Side-chain preferences of a nanobody against a Pseudoalteromonas DUF5666 protein

The target was a DUF5666 domain-containing protein from Pseudoalteromonas, or possibly one domain of it.

Target sequence: MAIPGLIRNFESDTPLPANRFVAADIGDFMATNATGIQSPILGVTEQGTDKKLRVDVVMTQLAPIELGGDFAGGEYAVSDSEGRAIPLDPAAHTEDTEIHVAGKVLEKGDAGTIVDIHIAPFVIIK

Starting nanobody: EVQLVESGGGLVQAGGSLRLFCAASGFTSSAFLMAWLRQAPGKRREWVAMIDDEGDANYADSVKDRFTISRDNAKNTVSLQMNSLKPEDTAIYFCAAYIDDPYRPLVMHFHWGQGTQVTVSS

A model of the two together, with the target as the first chain:
């Protein structure tokens, strides 16, 4: 179990599952699901939304993230269409797209499992 | 002006070894992540190996246990040791780097070179 850094409560217009990347939404302290490699990453949901659509987001240090692909350990992660971690693919940069990296997955893991990510967002542009 | 210059390519027999080198220059910031990509005739470019500034290396399944990436952070150079080469390793090999933006924190720029030809004969 990771010891999280900064956790902040956000609201969402829709239910958000646990252990997923989220992006900032329009409005003060609003969050929405991350939808792909071009989604700026706010953080990772802890337990998902409650009945009032409030959600705790881990914004720094370590958080458990659901994997959308296989990781070898020590790989950088981007979001898939459902806010799960997939490995950064350097060959994808040849299309002049803005790539939002969420952080580094420190251990080996298979798609569908939950492992710790070191949250360290940065953007790659061309 | 950023430049990535690959060297060390050539013709080698199957089962042989080759070591590629890449020198990165033309920037005042650091290279965060360095990588090797390759492109075989008629195929999509694919990543081969990458290594970050902490020395963590990752490899494509097709080259794992045969290729080794290493870097010298002080010189911004990266090398790729290729052992047990197969004809399917024939490709143009490109060096690539993610280089910190000189003004904006947490922004990086992707650059890659012109490539070096590796040909593995049967």
């Amino acid at each position: 179990m990771a010891i999280p850094g900064l956790i902040r409560n956000f609201e969402s217009d829709t239910p958000l599952p646990a252990n997923r990347f989220v992006a900032a939404d329009i409005g003060d302290f609003m969050a929405t699901n991350a939808t792909g490699i071009q989604s700026p990453i706010l953080g990772v949901t802890e337990q998902g939304t409650d009945k009032k659509l409030r959600v705790d987001v881990v914004m720094t240090q370590l958080a458990p993230i659901e994997l959308g692909g296989d990781f070898a350990g020590g790989e950088y992660a981007v979001s898939d269409s459902e806010g799960r971690a997939i490995p950064l693919d350097p060959a994808a940069h040849t299309e002049d797209t803005e790539i939002h990296v969420a952080g580094k997955v420190l251990e080996k893991g298979d798609a569908g499992t939950i492992v710790d990510i070191h949250i360290a967002p940065f953007v790659i542009i061309k | 002006e950023v430049q990535l210059v690959e060297s060390g390519g050539g013709l080698v027999q199957a089962g042989g070894s080759l070591r590629l080198f890449c020198a990165a220059s033309g920037f005042t910031s650091s290279a965060f992540l360095m990588a090797w990509l390759r492109q075989a005739p008629g195929k999509r470019r694919e990543w081969v190996a990458m290594i970050d500034d902490e020395g963590d290396a990752n490899y494509a399944d097709s080259v794992k246990d045969r290729f080794t990436i290493s870097r010298d952070n002080a010189k911004n150079t990266v090398s790729l040791q290729m052992n047990s080469l197969k004809p399917e390793d024939t490709a143009i090999y490109f060096c690539a780097a993610y280089i910190d933006d000189p003004y904006r924190p947490l922004v990086m720029h992707f650059h890659w070179g012109q490539g070096t030809q590796v040909t593995v004969s049967s």

The site centered on the target's last strand, F122 to I125. Nearby lay the target loop around P90 and a strand surface bearing E75, Y76 and K104. In the starting binder, CDR3 residues 106 to 110 ran along the last strand and made backbone hydrogen bonds to target V123 and I125. F32 in CDR1 rested against target Y76 and F122, framework residues covered target P90, and three CDR2 acids paired with target K104.

Numbering is sequential along each chain and follows no antibody scheme. Target residues are labeled as such, and all others are the binder's. Every structure and binding outcome here was predicted by computer, and none was measured. Each variant was built on the best design so far, called the working design.

1. Predicted affinity after Y98N+F110W stood level with that of the working design, so neither edit was kept. In CDR3, Y98 had contacted target L88, H93 and I124 and hydrogen-bonded to that histidine, whereas the shorter asparagine only grazed target F122 and I124. F110 had lain against target H93 with a backbone bond to target I125. Tryptophan gave up both for target P90 and I124. Elsewhere, L33 reached target Y76 and R45 left target T94. The larger ring may have made up for the packing lost at 98.

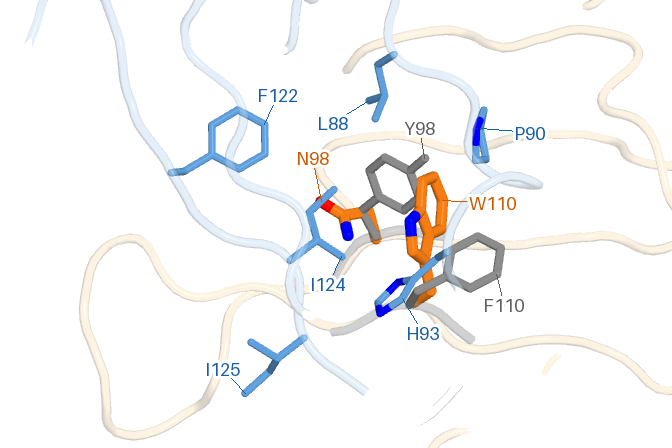
Y98N+F110W near target L88, P90, H93 and I124, with old side chains in gray, new ones in orange and target residues in blue. Here and below, any dashes link polar atoms that lie close in one sampled model; a bond that most other predictions lack is treated as absent in the text.

2. Variant D56S had a predicted affinity similar to the working design's and was not carried forward. The CDR2 aspartate had formed a salt bridge with target K104, which serine hardly reached. E54 also lost its bridge to that lysine, D52 its packing on target Y76, and Y98 its hydrogen bond to target H93. Three acids around one lysine were probably more than the site needed.

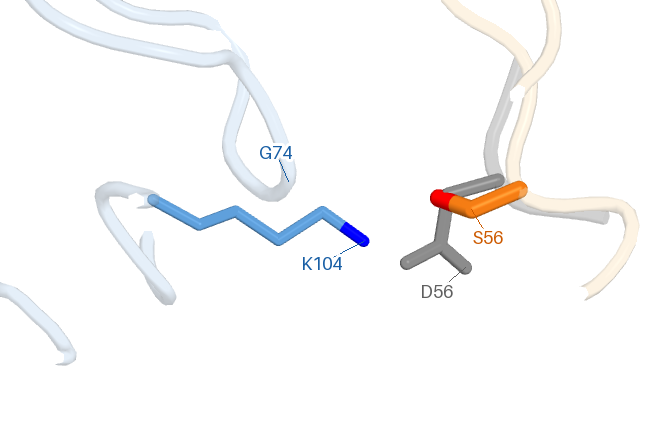
D56S beside target G74 and K104.

3. Next came L106I+H109Q. Predicted affinity worsened, and the pair was dropped. Both positions belonged to the CDR3 stretch along the target strand, with L106 against target F122 and H109 against target I125. The variant could not be placed reliably, so its contacts were unknown. Isoleucine branches closer to the backbone than leucine and may have fitted poorly, but either edit could have been responsible.

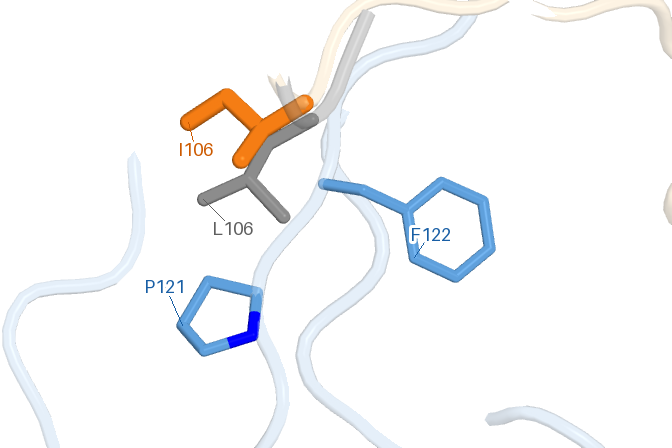
L106I beside target P121 and F122.

4. Computed affinity after F32Y stood far below that of the working design, so phenylalanine stayed. Its ring had nestled against target Y76 and F122, and no dependable binding geometry emerged with tyrosine. Since the edit added only a hydroxyl, the likely reading is that this aromatic patch had no room or no hydrogen-bond partner for a polar tip.

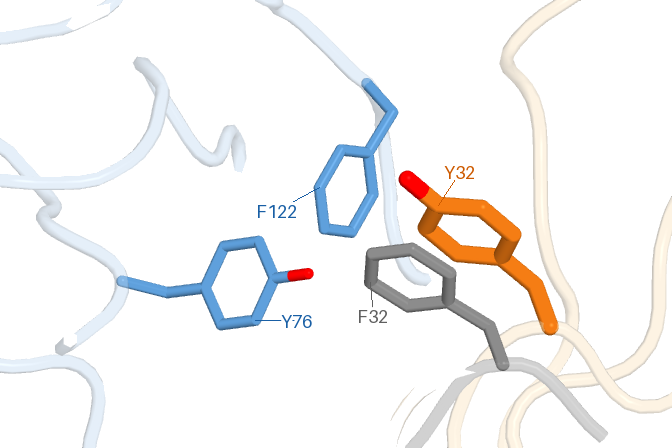
F32Y with target Y76 and F122.

5. Variant Y98K had lower predicted affinity than the working design and was set aside. It replaced the ring that touched target L88, H93 and I124 with a flexible, positively charged chain, and the resulting complex was uncertain. Asparagine had been tolerated here alongside F110W, so placing a charge against a largely nonpolar surface may have mattered more than losing the ring.

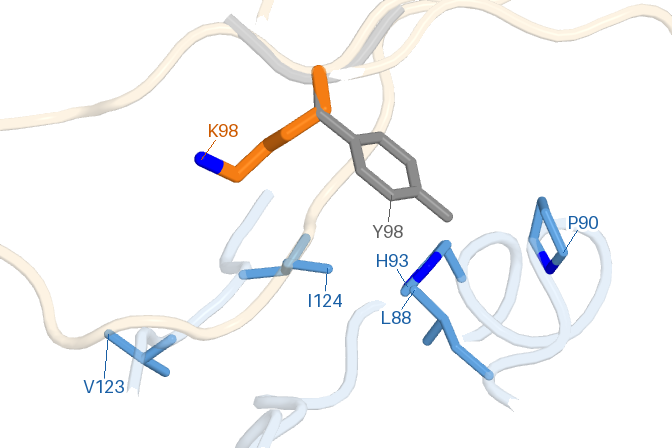
Y98K overlaid on the earlier design's pose, near target L88, H93 and I124.

6. With M108Y, predicted affinity improved, and this became the working design. Like methionine, the tyrosine lay against target F122 while its backbone bonded to target V123 and I125. No new partner appeared. In fact, E54 lost its salt bridge and D56 its packing with target K104, and V107 drew away from target V123. The contacts alone did not explain the gain, though a rigid ring may suit the target's phenylalanine better than a flexible chain does.

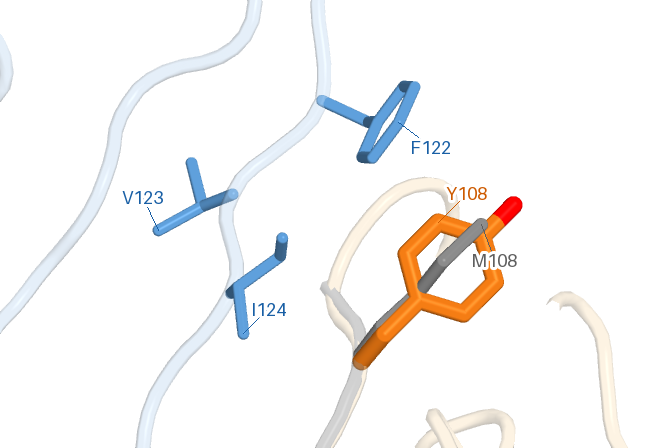
M108Y alongside target F122, V123 and I124.

7. Modeled affinity after L33Y+D52W fell below that of the working design, and both edits were discarded. L33 in CDR1 had only brushed target Y76 and L88, while tyrosine reached target P90. In CDR2, tryptophan exchanged the D52 salt bridge to target K104 for contact with target Y76. N58 also lost its bond to the backbone of target G73. The added bulk apparently did not repay the lost polar contacts, although the two edits could not be judged separately.

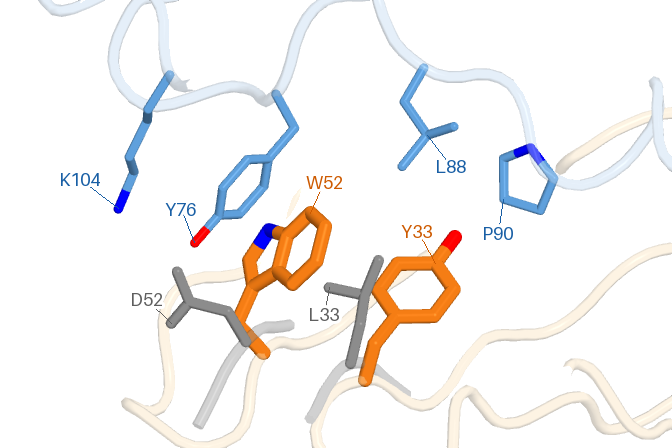
L33Y+D52W among target Y76, L88, P90 and K104.

8. Variant Y98R+F110Y had far lower predicted affinity than the working design and was not kept. Both original rings had touched target H93, with Y98 also on target L88 and I124 and F110 on target T94. The variant gave no trustworthy pose. Its result agreed with Y98K in suggesting that positive charge was unwelcome at 98, but the new hydroxyl at 110 may have contributed.

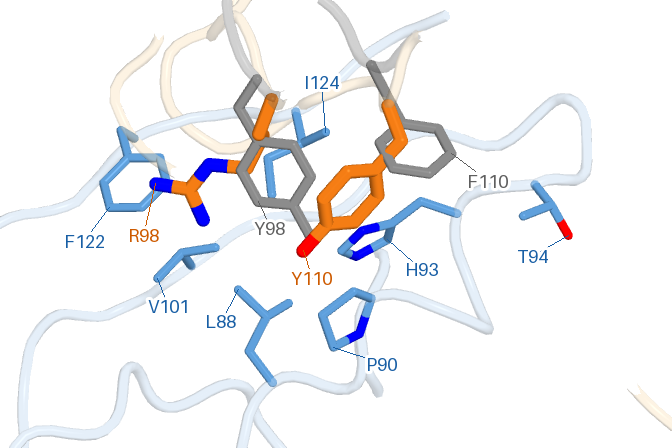
Y98R+F110Y overlaid on the earlier design's pose, near target L88, H93, T94 and I124.

9. The next edit was N58Y. Predicted affinity held steady, and the working design was unchanged. This CDR2 asparagine had touched target E75 and hydrogen-bonded to the backbone of target G73. Tyrosine lay across target G74 and E75, bonding to the glycine's backbone and to target K104. The extra contacts brought no clear benefit, perhaps because surface hydrogen bonds largely replace ones already made with water.

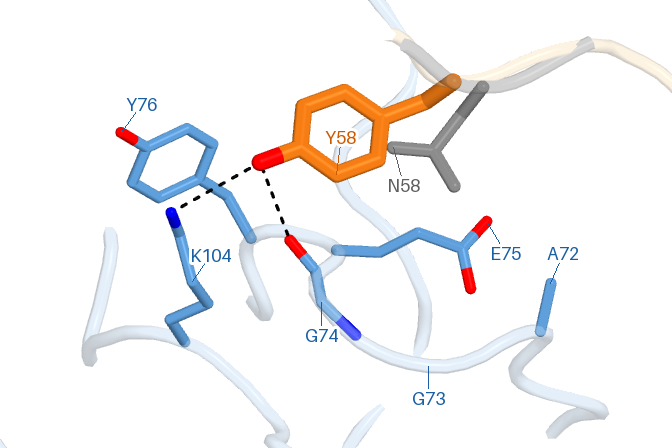
N58Y near target G73, G74, E75 and K104.

10. Expected affinity after H109R was on a par with that of the working design, so histidine stayed. Arginine preserved the contact with target I125 and added a hydrogen bond to the backbone of target K126. Pinning a long, flexible side chain to the very end of the target may have cost about as much as the bond returned.

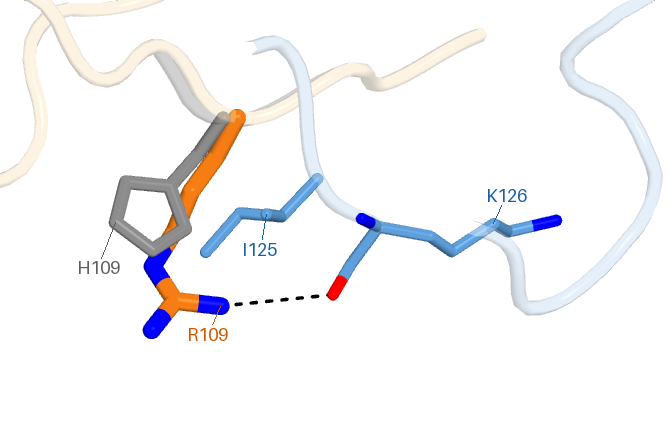
H109R beside target I125 and K126.

11. Variant M50I+V107Y had higher predicted affinity than the working design and replaced it. In CDR3, valine had touched only target I125, whereas tyrosine spanned target V123 and I125. In CDR2, isoleucine kept little of methionine's contact with target P90. Around them, L33 gained target Y76 as F32 lost it, W47 gained target D89, and Y98 lost target L88. Broader coverage of the strand's hydrophobic side chains was a plausible benefit, but the edits came together and neither could take sole credit.

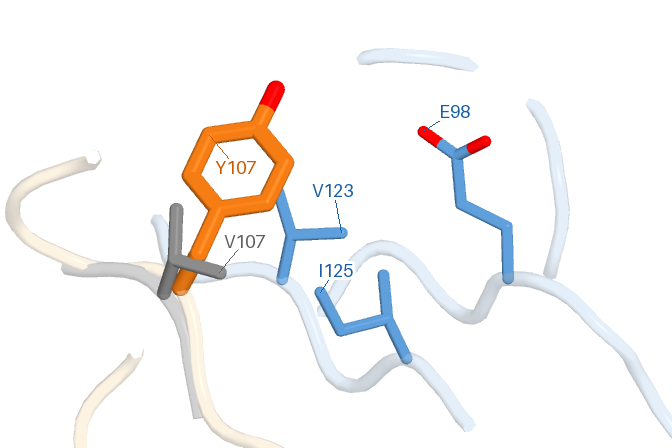
V107Y with target E98, V123 and I125.

12. Then came F110E. Predicted affinity improved, and the edit joined the working design. Phenylalanine had rested on target H93 and T94. Glutamate kept the backbone bond to target I125 but lay along target K126 and formed a salt bridge with it. L33 also picked up target F122, and N58 bonded to the backbone of target G74. At this end of the strand, complementing the lysine's charge seemed to be worth more than aromatic packing.

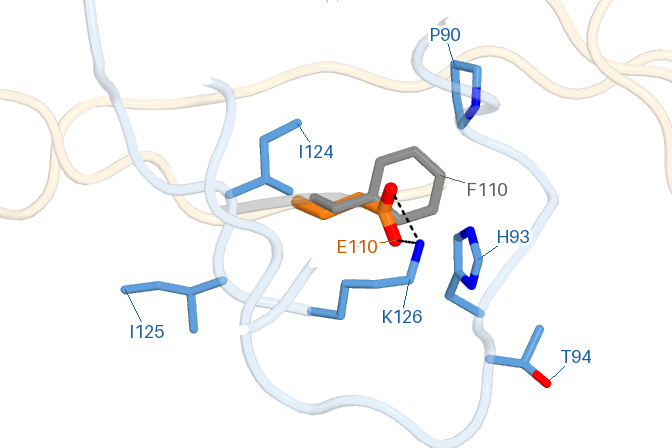
F110E near target H93, T94, I125 and K126.

13. Computed affinity after N58T matched that of the working design, which retained asparagine. Threonine made the same bond to the backbone of target G74 and the same contact with target E75, and also packed against the glycine. Elsewhere, binder R104 gained a salt bridge to target E98 while D56 lost its bridge to target K104. Together with N58Y, this suggested that position 58 accepted side chains of quite different sizes.

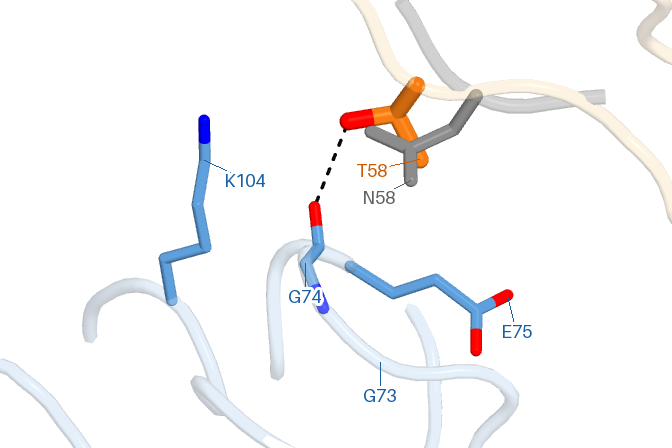
N58T near target G73, G74, E75 and K104.

14. Variant E110Y had lower predicted affinity than the working design, so glutamate stayed. Tyrosine retained the backbone bond to target I125, leaned on target H93 and hydrogen-bonded to the backbone of target P90, but the salt bridge to target K126 was gone. L33 also lost target F122, and W47 lost target D89. This supported the inference that the charge pair served better here than a ring directed at the target loop.

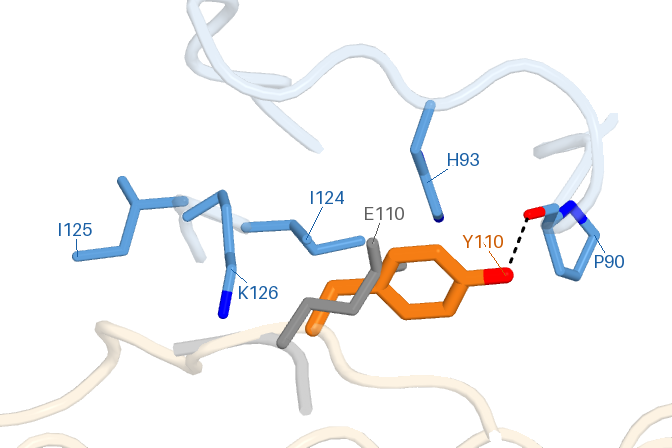
E110Y with target P90, H93, I125 and K126.

15. With R104G+E110D, predicted affinity worsened sharply, and the pair was rejected. In CDR3, binder R104 had only skimmed target E98 and I125, and glycine made no lasting contact. Aspartate kept the backbone bond to target I125 and the salt bridge to target K126, but no longer packed along the lysine. These small changes did not account for so large a drop. Glycine may have loosened CDR3, the shorter acid may have strained the pairing, or both.

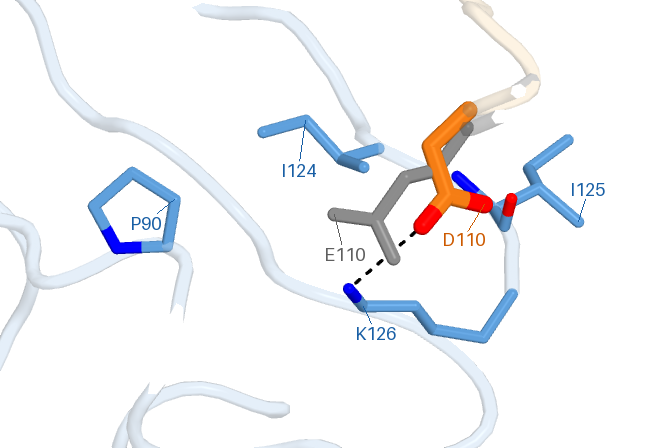
E110D near target I124, I125 and K126.

16. Modeled affinity after I50M+Y103L stood level with that of the working design, and neither edit was adopted. The restored methionine contacted target Y76 and P90, where isoleucine had scarcely met the proline, while L33 lost target F122. Position 103 in CDR3 had no consistent target contact with either side chain. Unless the two edits offset each other, position 50 accepted both residues, which hinted that V107Y had mattered more in variant 11.

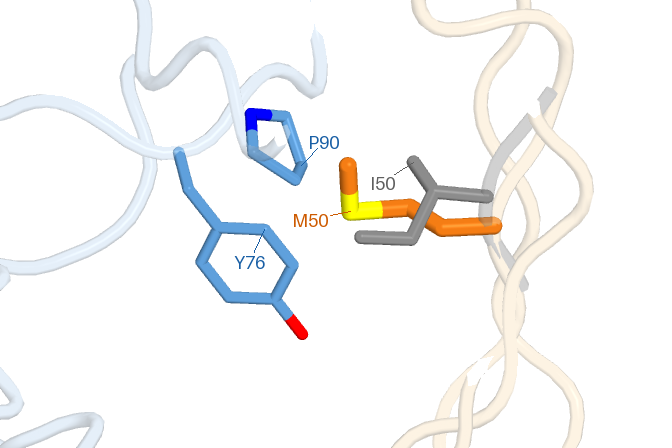
I50M beside target Y76 and P90.

17. Variant F32T had far lower predicted affinity than the working design and was discarded. Phenylalanine had lain against target F122, while the small, polar threonine made no stable contact. L33 lost target Y76, and framework residues L37 and W47 lost target A91 and D89, respectively. New contacts from I50 to target Y76, N58 to target K104 and R104 to target E98 did not compensate. Taken with F32Y, this suggested a close requirement for a nonpolar side chain of phenylalanine's size.

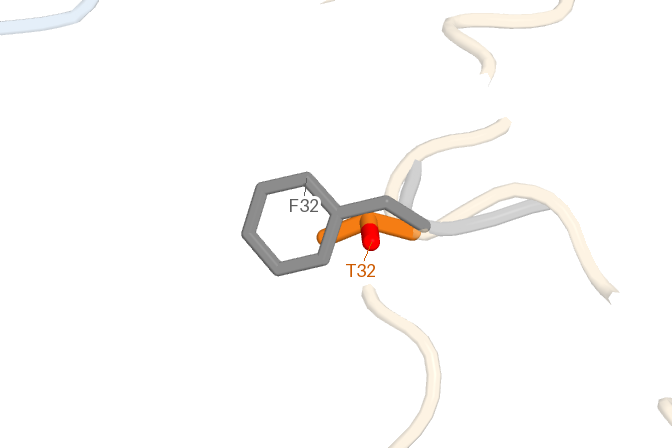
F32T with the old binder overlaid on the new pose and no target residue near enough to be drawn.

The best design overall was variant 12, which carried M50I+V107Y+M108Y+F110E. Its predicted affinity was far above that of the starting nanobody, and its interface was modeled with confidence.

Final sequence: EVQLVESGGGLVQAGGSLRLFCAASGFTSSAFLMAWLRQAPGKRREWVAIIDDEGDANYADSVKDRFTISRDNAKNTVSLQMNSLKPEDTAIYFCAAYIDDPYRPLYYHEHWGQGTQVTVSS

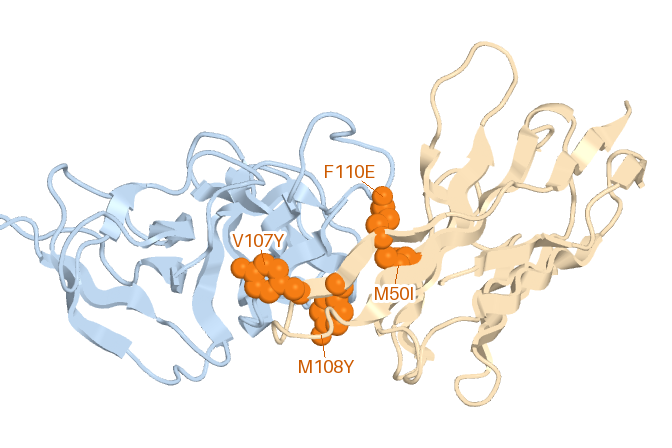
The whole final complex, with the target in pale blue, the binder in pale orange and side chains that differ from the start as orange spheres.

For this target, the predictions favored a CDR3 that paired with the last strand, using the backbone of positions 106, 108 and 110 to bond to target V123 and I125. Target F122 was surrounded by F32, L33, L106 and Y108, with phenylalanine strongly preferred at 32 and tyrosine preferred over methionine at 108. A broad side chain at 107, tyrosine in the best design, covered target V123 and I125, and glutamate at 110 complemented target K126.

Around that core, the favored design placed Y98 on target I124, the hydrophobic L37 and W47 on the target's P90 loop, and the acidic D52 and D56 by target K104, although D56 appeared dispensable. Positions 58 and 109, and probably 50 and 103, had some latitude, and extra hydrogen bonds at 58 or 109 did not raise predicted affinity.

The predictions argued against a hydroxyl or a small polar residue at 32, a positive charge at 98, and an aromatic ring in place of the glutamate at 110. They also disfavored L106I+H109Q, the bulky L33Y+D52W and especially R104G+E110D, though each of those warnings applied to the pair as a whole.